# Designing a minibinder for DNA polymerase-3 subunit epsilon

The target is DNA polymerase-3 subunit epsilon from Sphingomonas.

Target sequence: MRRLVNVCDTEGTGLNEPEHRLIEICCRLYDLDTEELVKGFVWRCNPLRKIDASAQKVHGIRLDDLANEPTFDVIAPQVRGVIEHPEVVLVVAHNGDGYDFPFLKRELERVGQRTTWPATYDTMMKGRWATANGKLPRLQELATCCDVPYDRAKAHAAEYDVDVLAQCLFVGRRLNWFNLPTGPQSK

Starting binder sequence: MIEELKMMIKAIKRMIRVAKVMLKNVEEDPDTPENKKEIKELKANLIDLKALLRIVEKMLKEAQ

The two are predicted to dock like this:
Amino acid sequence: MRRLVNVCDTEGTGLNEPEHRLIEICCRLYDLDTEELVKGFVWRCNPLRKIDASAQKVHGIRLDDLANEPTFDVIAPQVRGVIEHPEVVLVVAHNGDGYDFPFLKRELERVGQRTTWPATYDTMMKGRWATANGKLPRLQELATCCDVPYDRAKAHAAEYDVDVLAQCLFVGRRLNWFNLPTGPQSK
Amino acid sequence: MIEELKMMIKAIKRMIRVAKVMLKNVEEDPDTPENKKEIKELKANLIDLKALLRIVEKMLKEAQ
């Protein structure tokens, strides 16, 4: 059975606080053995609230862009299905422990989607090797250390950030800078 | 021992490259107190890394 890694990124109306809502979710499933993209998913949703100015400044998504998108409850079963995908052995995000994972879990729970998660991996918490002083790395520091191209003009677009992160994940694994908790799998 | 020193030099050079990229980026960003502090930290880190590189390069030269 092939083993997949779900590399994900999310954008919201603000920080990970209960009043905030997810507006964009990107999941890309990569084959752990071939390192190739198998399938990608992007969902946008109408948060039914304003987007904090600081969040909009970062990701550039306007509330008007989301007016015709479904609400999160409509897309949530598909999001849950990708997280629970039987071949997925790991879900990865940069600062996932601090943002993406709890935000996704809260939003899924809010709309009644009880979700069983595979192992998770936070590339920020595991990436201190990418900074000179051992600080938690920004995605660009990780990319620079791994020789992965990083265009600041494209940053915070979910698909771009996921692509950069996936490249860093696999470079770091090959060099034993990341130690992924994926264990042996049946063949 | 020579191979360990070579690996250390590569790692130090990589960290210098990261710090230089980040310094350039922060210098292009808005002039905020947070960014001023980060510039100072990155410049201090670069000084320390360059000094360490010189030490390890000397050690490698002496071991050869």

The structures and binding effects described here are all computed estimates, and it would take experiments to confirm them.

## Along the binder's first helix

Problem: Valine and threonine have nearly the same shape. What does V18T, in the binder's first helix, do to the starting design?

Solution: It is predicted to impair binding. V18 rests against the target's E141, T144 and C145, whereas the threonine variant cannot be placed reliably on the target. Trading a methyl group for a hydroxyl probably costs useful nonpolar surface. Valine stays.

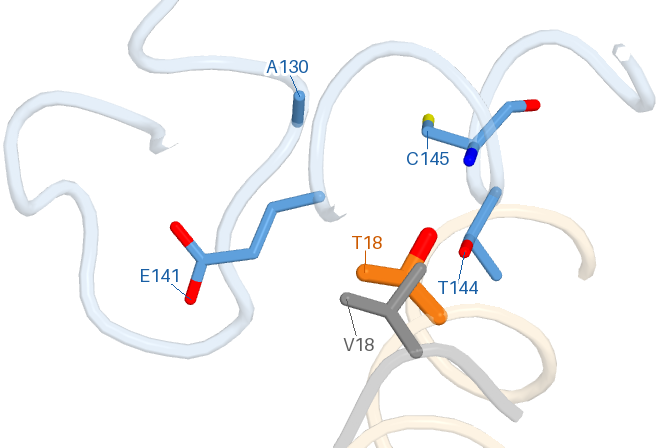
V18T, with the old side chain in gray, the new one in orange, and target residues A130, E141, T144 and C145 in blue. Dashes in these pictures mark polar contacts in a single prediction; the text counts only contacts that most of the models share.

Problem: One turn earlier, M15L replaces a flexible hydrophobic side chain with a branched one. Does the difference matter?

Solution: Yes, M15L is predicted to improve binding, and this variant becomes the best design so far. Methionine touches the target's A130, T131 and A132, while leucine keeps only T131 and A132. The contacts alone do not explain the gain, though leucine may give up less freedom as it settles into place.

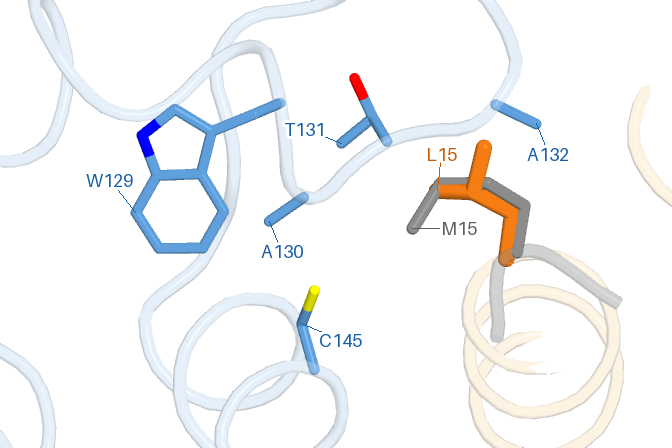
M15L beside target residues W129, A130, T131, A132 and C145.

Problem: With M15L carried forward, what happens when R17H puts in a shorter, mostly uncharged side chain?

Solution: Predicted binding is about the same, so R17 remains. Arginine lies against the target's T144, hydrogen-bonds to its backbone and forms a salt bridge with target D147. Histidine retains just the packing against T144, which suggests that those polar contacts bring little net benefit.

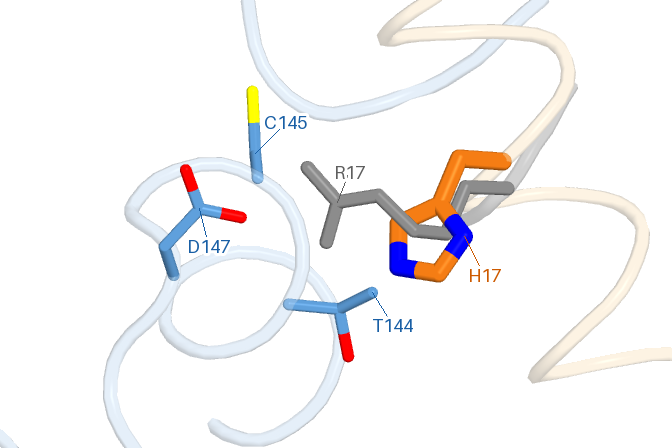
R17H near target residues T144, C145 and D147.

Problem: How does the same exchange fare one turn away, as R14H?

Solution: This mutation is predicted to impair binding severely and is dropped. R14 lies against the target's C145 and W177, and with histidine no dependable bound arrangement emerges. Arginine's reach, its charge or both may be needed here. The same substitution can have very different effects at nearby positions.

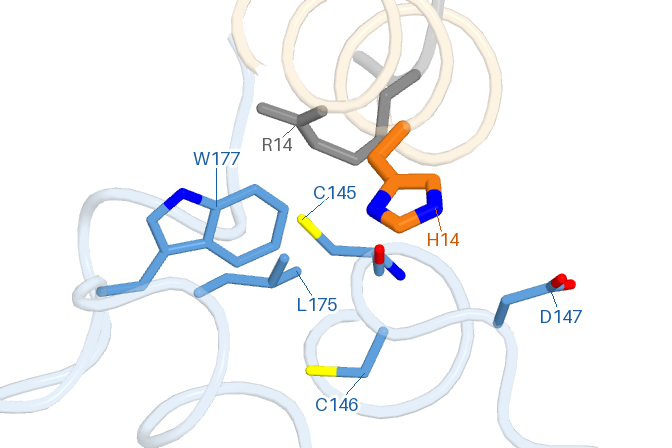
R14H with target residues C145, C146, D147, L175 and W177.

Problem: What about a larger ring at that position, with R14W?

Solution: Tryptophan is also predicted to impair binding severely, so R14 stays. The variant's position on the target is too uncertain to say what replaces arginine's contacts with C145 and W177. Taken with histidine, it suggests that a ring is a poor substitute for a long, flexible, positive side chain.

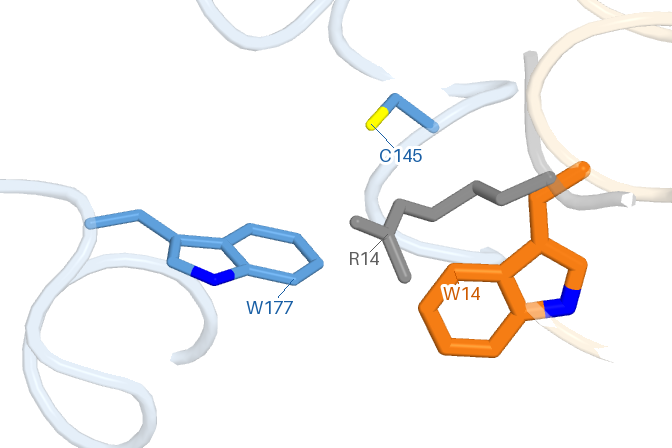
R14W next to target residues C145 and W177.

## Across the two-helix face

Problem: On the binder's second helix, E38Q removes a negative charge while keeping the side chain's size. What follows?

Solution: E38Q is predicted to impair binding and is set aside. E38 forms a salt bridge with the target's R138, which neutral glutamine cannot reproduce. The lost charge is a plausible cause, although the variant yields no trustworthy complex to inspect.

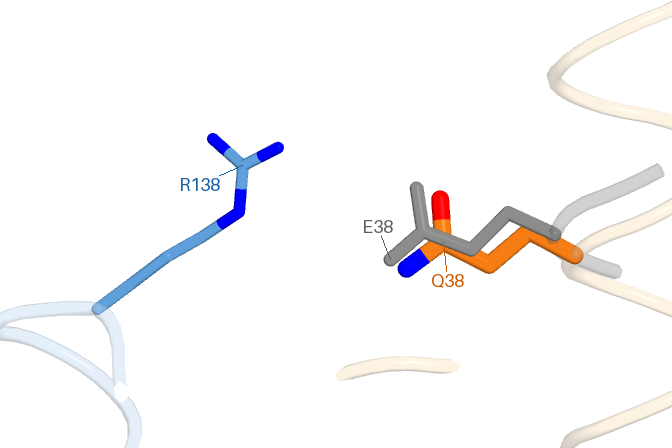
E38Q and target residue R138.

Problem: Back on the first helix, what comes of shrinking valine to alanine with V18A?

Solution: The mutation is predicted to impair binding greatly, and V18 is retained. Valine's fit against target E141, T144 and C145 gives way to an uncertain placement of the binder. With threonine more polar and alanine smaller, the likely lesson is that this site needs both bulk and nonpolar character.

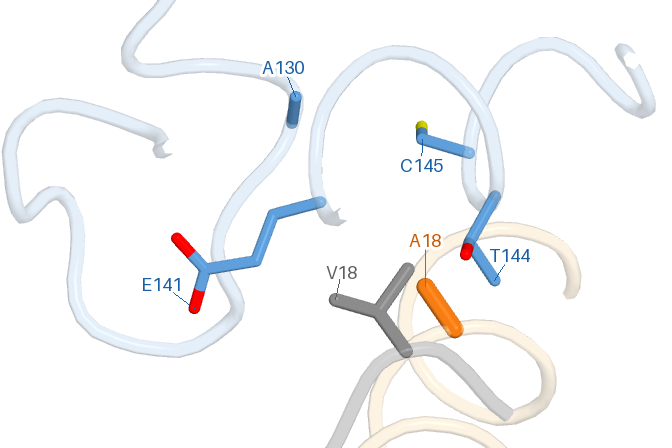
V18A among target residues A130, E141, T144 and C145.

Problem: One turn further along, M22Q exchanges a hydrophobic side chain for an amide of similar length. Which way does the prediction move?

Solution: M22Q is predicted to improve binding greatly, making M15L+M22Q the best design so far. Methionine leans on the target's R138, Q140 and E141. Glutamine sits against T131 and E141 and hydrogen-bonds to N133 and the backbone of A132. Its amide probably helps by satisfying polar groups in this target loop.

Other contacts shift too. Binder V18 trades target E141 for T131, binder N25 meets target R138, and binder K24 comes near the similarly charged target R152. Binder L15 loses target T131, and binder R17 loses its hydrogen bond to the target's T144 backbone. The gain may therefore reflect a wider resettling of the interface.

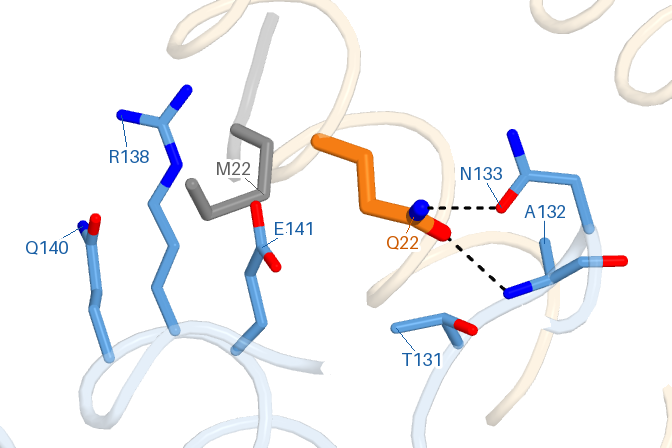
M22Q with target residues T131, A132, N133, R138, Q140 and E141.

## Around the target's N133 and R138

Problem: Starting from M15L+M22Q, what does E41Y do by placing an aromatic ring on the second helix?

Solution: Tyrosine is predicted to impair binding and is not kept. In this design, E41 only grazes the target's N133. Y41 packs against it, but binder L42 loses its own contact with N133, so the ring may gain its place at a neighbor's expense.

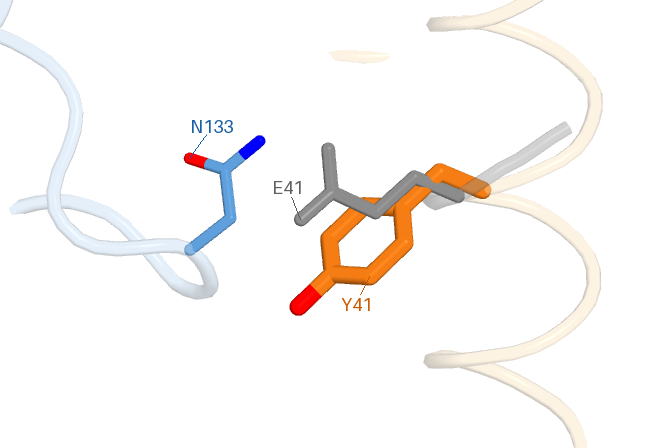
E41Y beside target residue N133.

Problem: N25Q keeps an amide on the first helix but lengthens its side chain by one carbon. How does that variant compare?

Solution: It is predicted to impair binding sharply, so N25 stays. Asparagine rests against the target's R138 and hydrogen-bonds to Q140 and E141. Glutamine packs against R138 and E141 and still bonds to E141, but loses the bond to Q140. Asparagine's length seems to put the amide where it can serve both partners.

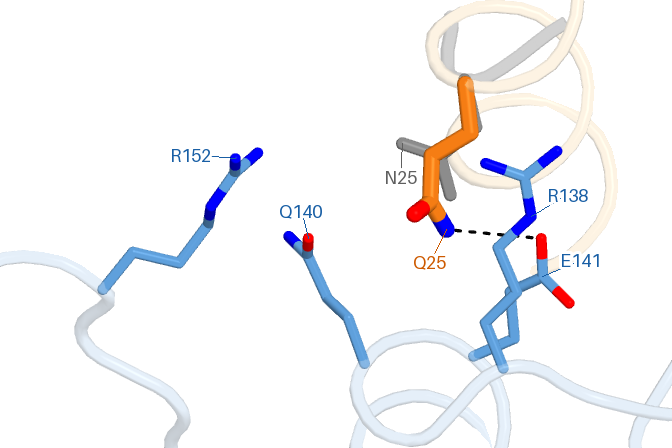
N25Q near target residues R138, Q140, E141 and R152.

Problem: Now that the binder carries Q22, what is the effect of trimming a second-helix glutamate with E38A?

Solution: E38A is predicted to impair binding, and glutamate is retained. Here E38 hydrogen-bonds to the target's N133 and lies against K135, while alanine makes no consistent contact with the target. Its partners have changed since E38Q, yet both results fit a preference for an acidic side chain beside this positively charged loop.

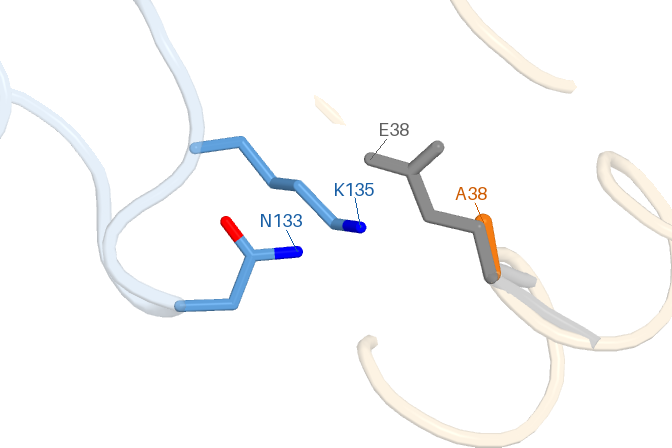
E38A with target residues N133 and K135.

Problem: Further along the second helix, N45I turns a polar residue into a branched hydrophobic one. What is the result?

Solution: The exchange is predicted to improve binding, and M15L+M22Q+N45I becomes the best design so far. Asparagine merely brushes the target's A132 and N133, whereas isoleucine nestles against both. It probably adds nonpolar packing where the amide contributes little.

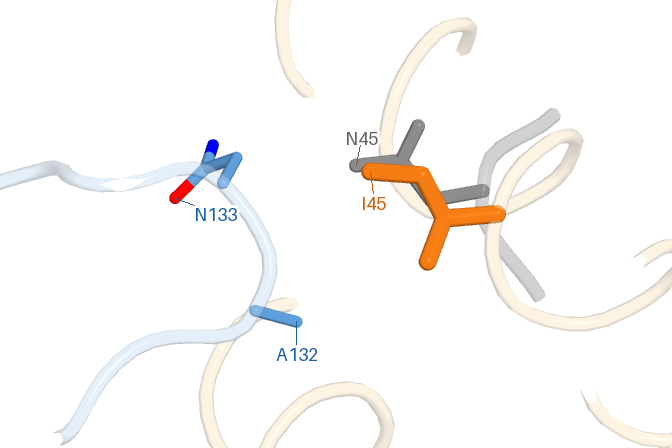
N45I next to target residues A132 and N133.

## Charged and polar side chains on both helices

Problem: In M15L+M22Q+N45I, does swapping one positive side chain for another with R17K make a difference?

Solution: Binding is predicted to remain essentially unchanged, so R17 stays. Lysine preserves the salt bridge to the target's D147 and adds contact with T144. Together with the histidine variant, this suggests a fairly tolerant position.

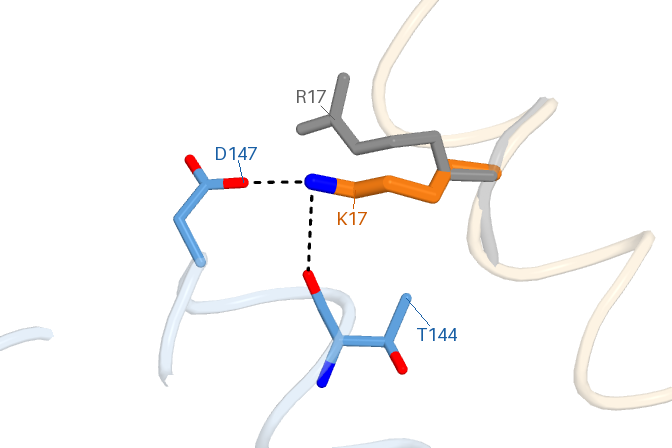
R17K near target residues T144 and D147.

Problem: What happens when E41R reverses a charge on the second helix?

Solution: The reversal is predicted to impair binding and is discarded. In the best design so far, E41 hydrogen-bonds to the target's N133. Arginine loses that bond and brings a positive charge near target K135, where repulsion is likely. As with tyrosine, binder L42 also loses touch with N133, so both larger side chains may disturb the local fit.

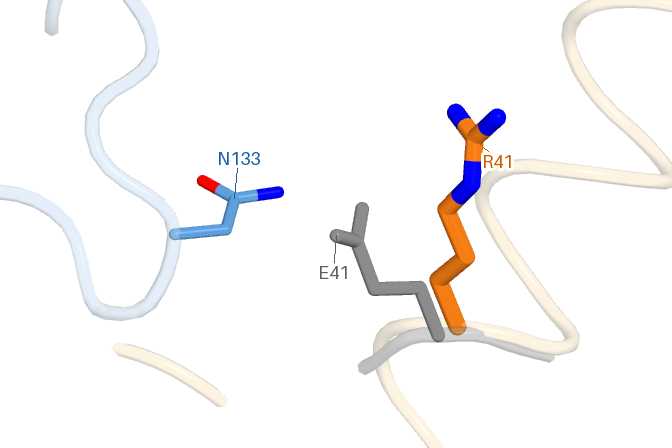
E41R beside target residue N133.

Problem: On the first helix, N25S offers a small hydroxyl-bearing side chain in place of the amide. How does it fare?

Solution: Serine is predicted to impair binding, leaving N25 in place. It maintains contact with the target's R138 but loses the hydrogen bonds to Q140 and E141. Serine appears too short for that arrangement, just as glutamine appears too long.

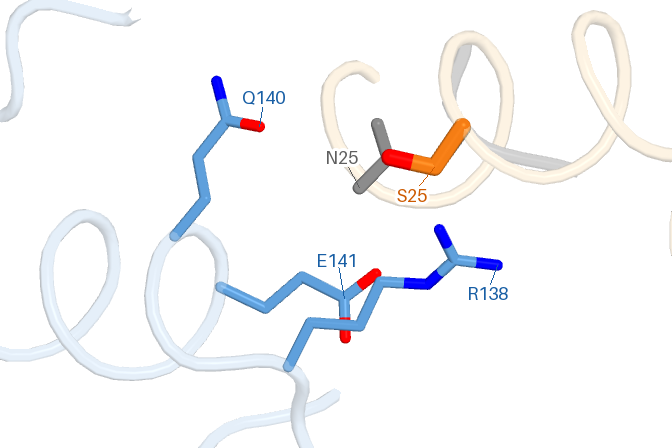
N25S with target residues R138, Q140 and E141.

## The interface as a whole

The best design overall is M15L+M22Q+N45I. It is predicted to improve binding greatly over the start, and its interface is modelled with confidence.

Final binder sequence: MIEELKMMIKAIKRLIRVAKVQLKNVEEDPDTPENKKEIKELKAILIDLKALLRIVEKMLKEAQ

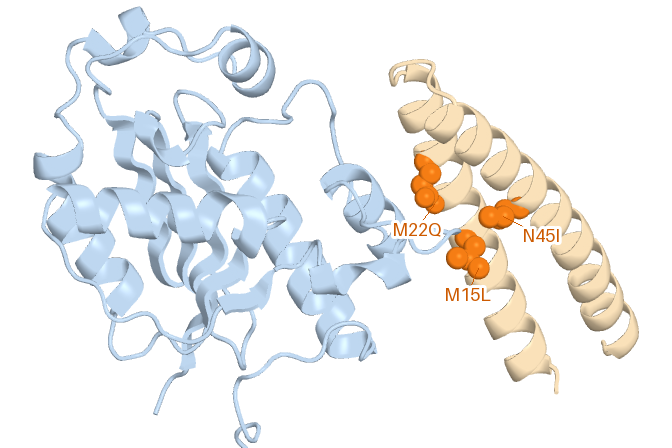
The whole final complex, with the target in pale blue, the binder in pale orange and the side chains of M15L+M22Q+N45I as orange spheres.

On the binder's first helix, the predictions favor arginine at 14, which in the final model packs against target C145 and W177, hydrogen-bonds to the C145 backbone and pairs with D147. They favor leucine over methionine at 15, and nonpolar valine at 18 against target T131, T144 and C145. Amides suit the next two turns: Q22 bonds to the target's A132 backbone and N133, and N25 to its Q140 and E141. Position 17 accepts arginine, lysine or histidine.

On the second helix, the predictions favor glutamates at 38 and 41 near the target's N133 and K135, with binder L42 packed against N133 and binder I45 against A132 and N133. They argue against rings at 14, a smaller or polar residue at 18, a longer or shorter side chain at 25, loss of the charge at 38, and a bulky aromatic or positive residue at 41.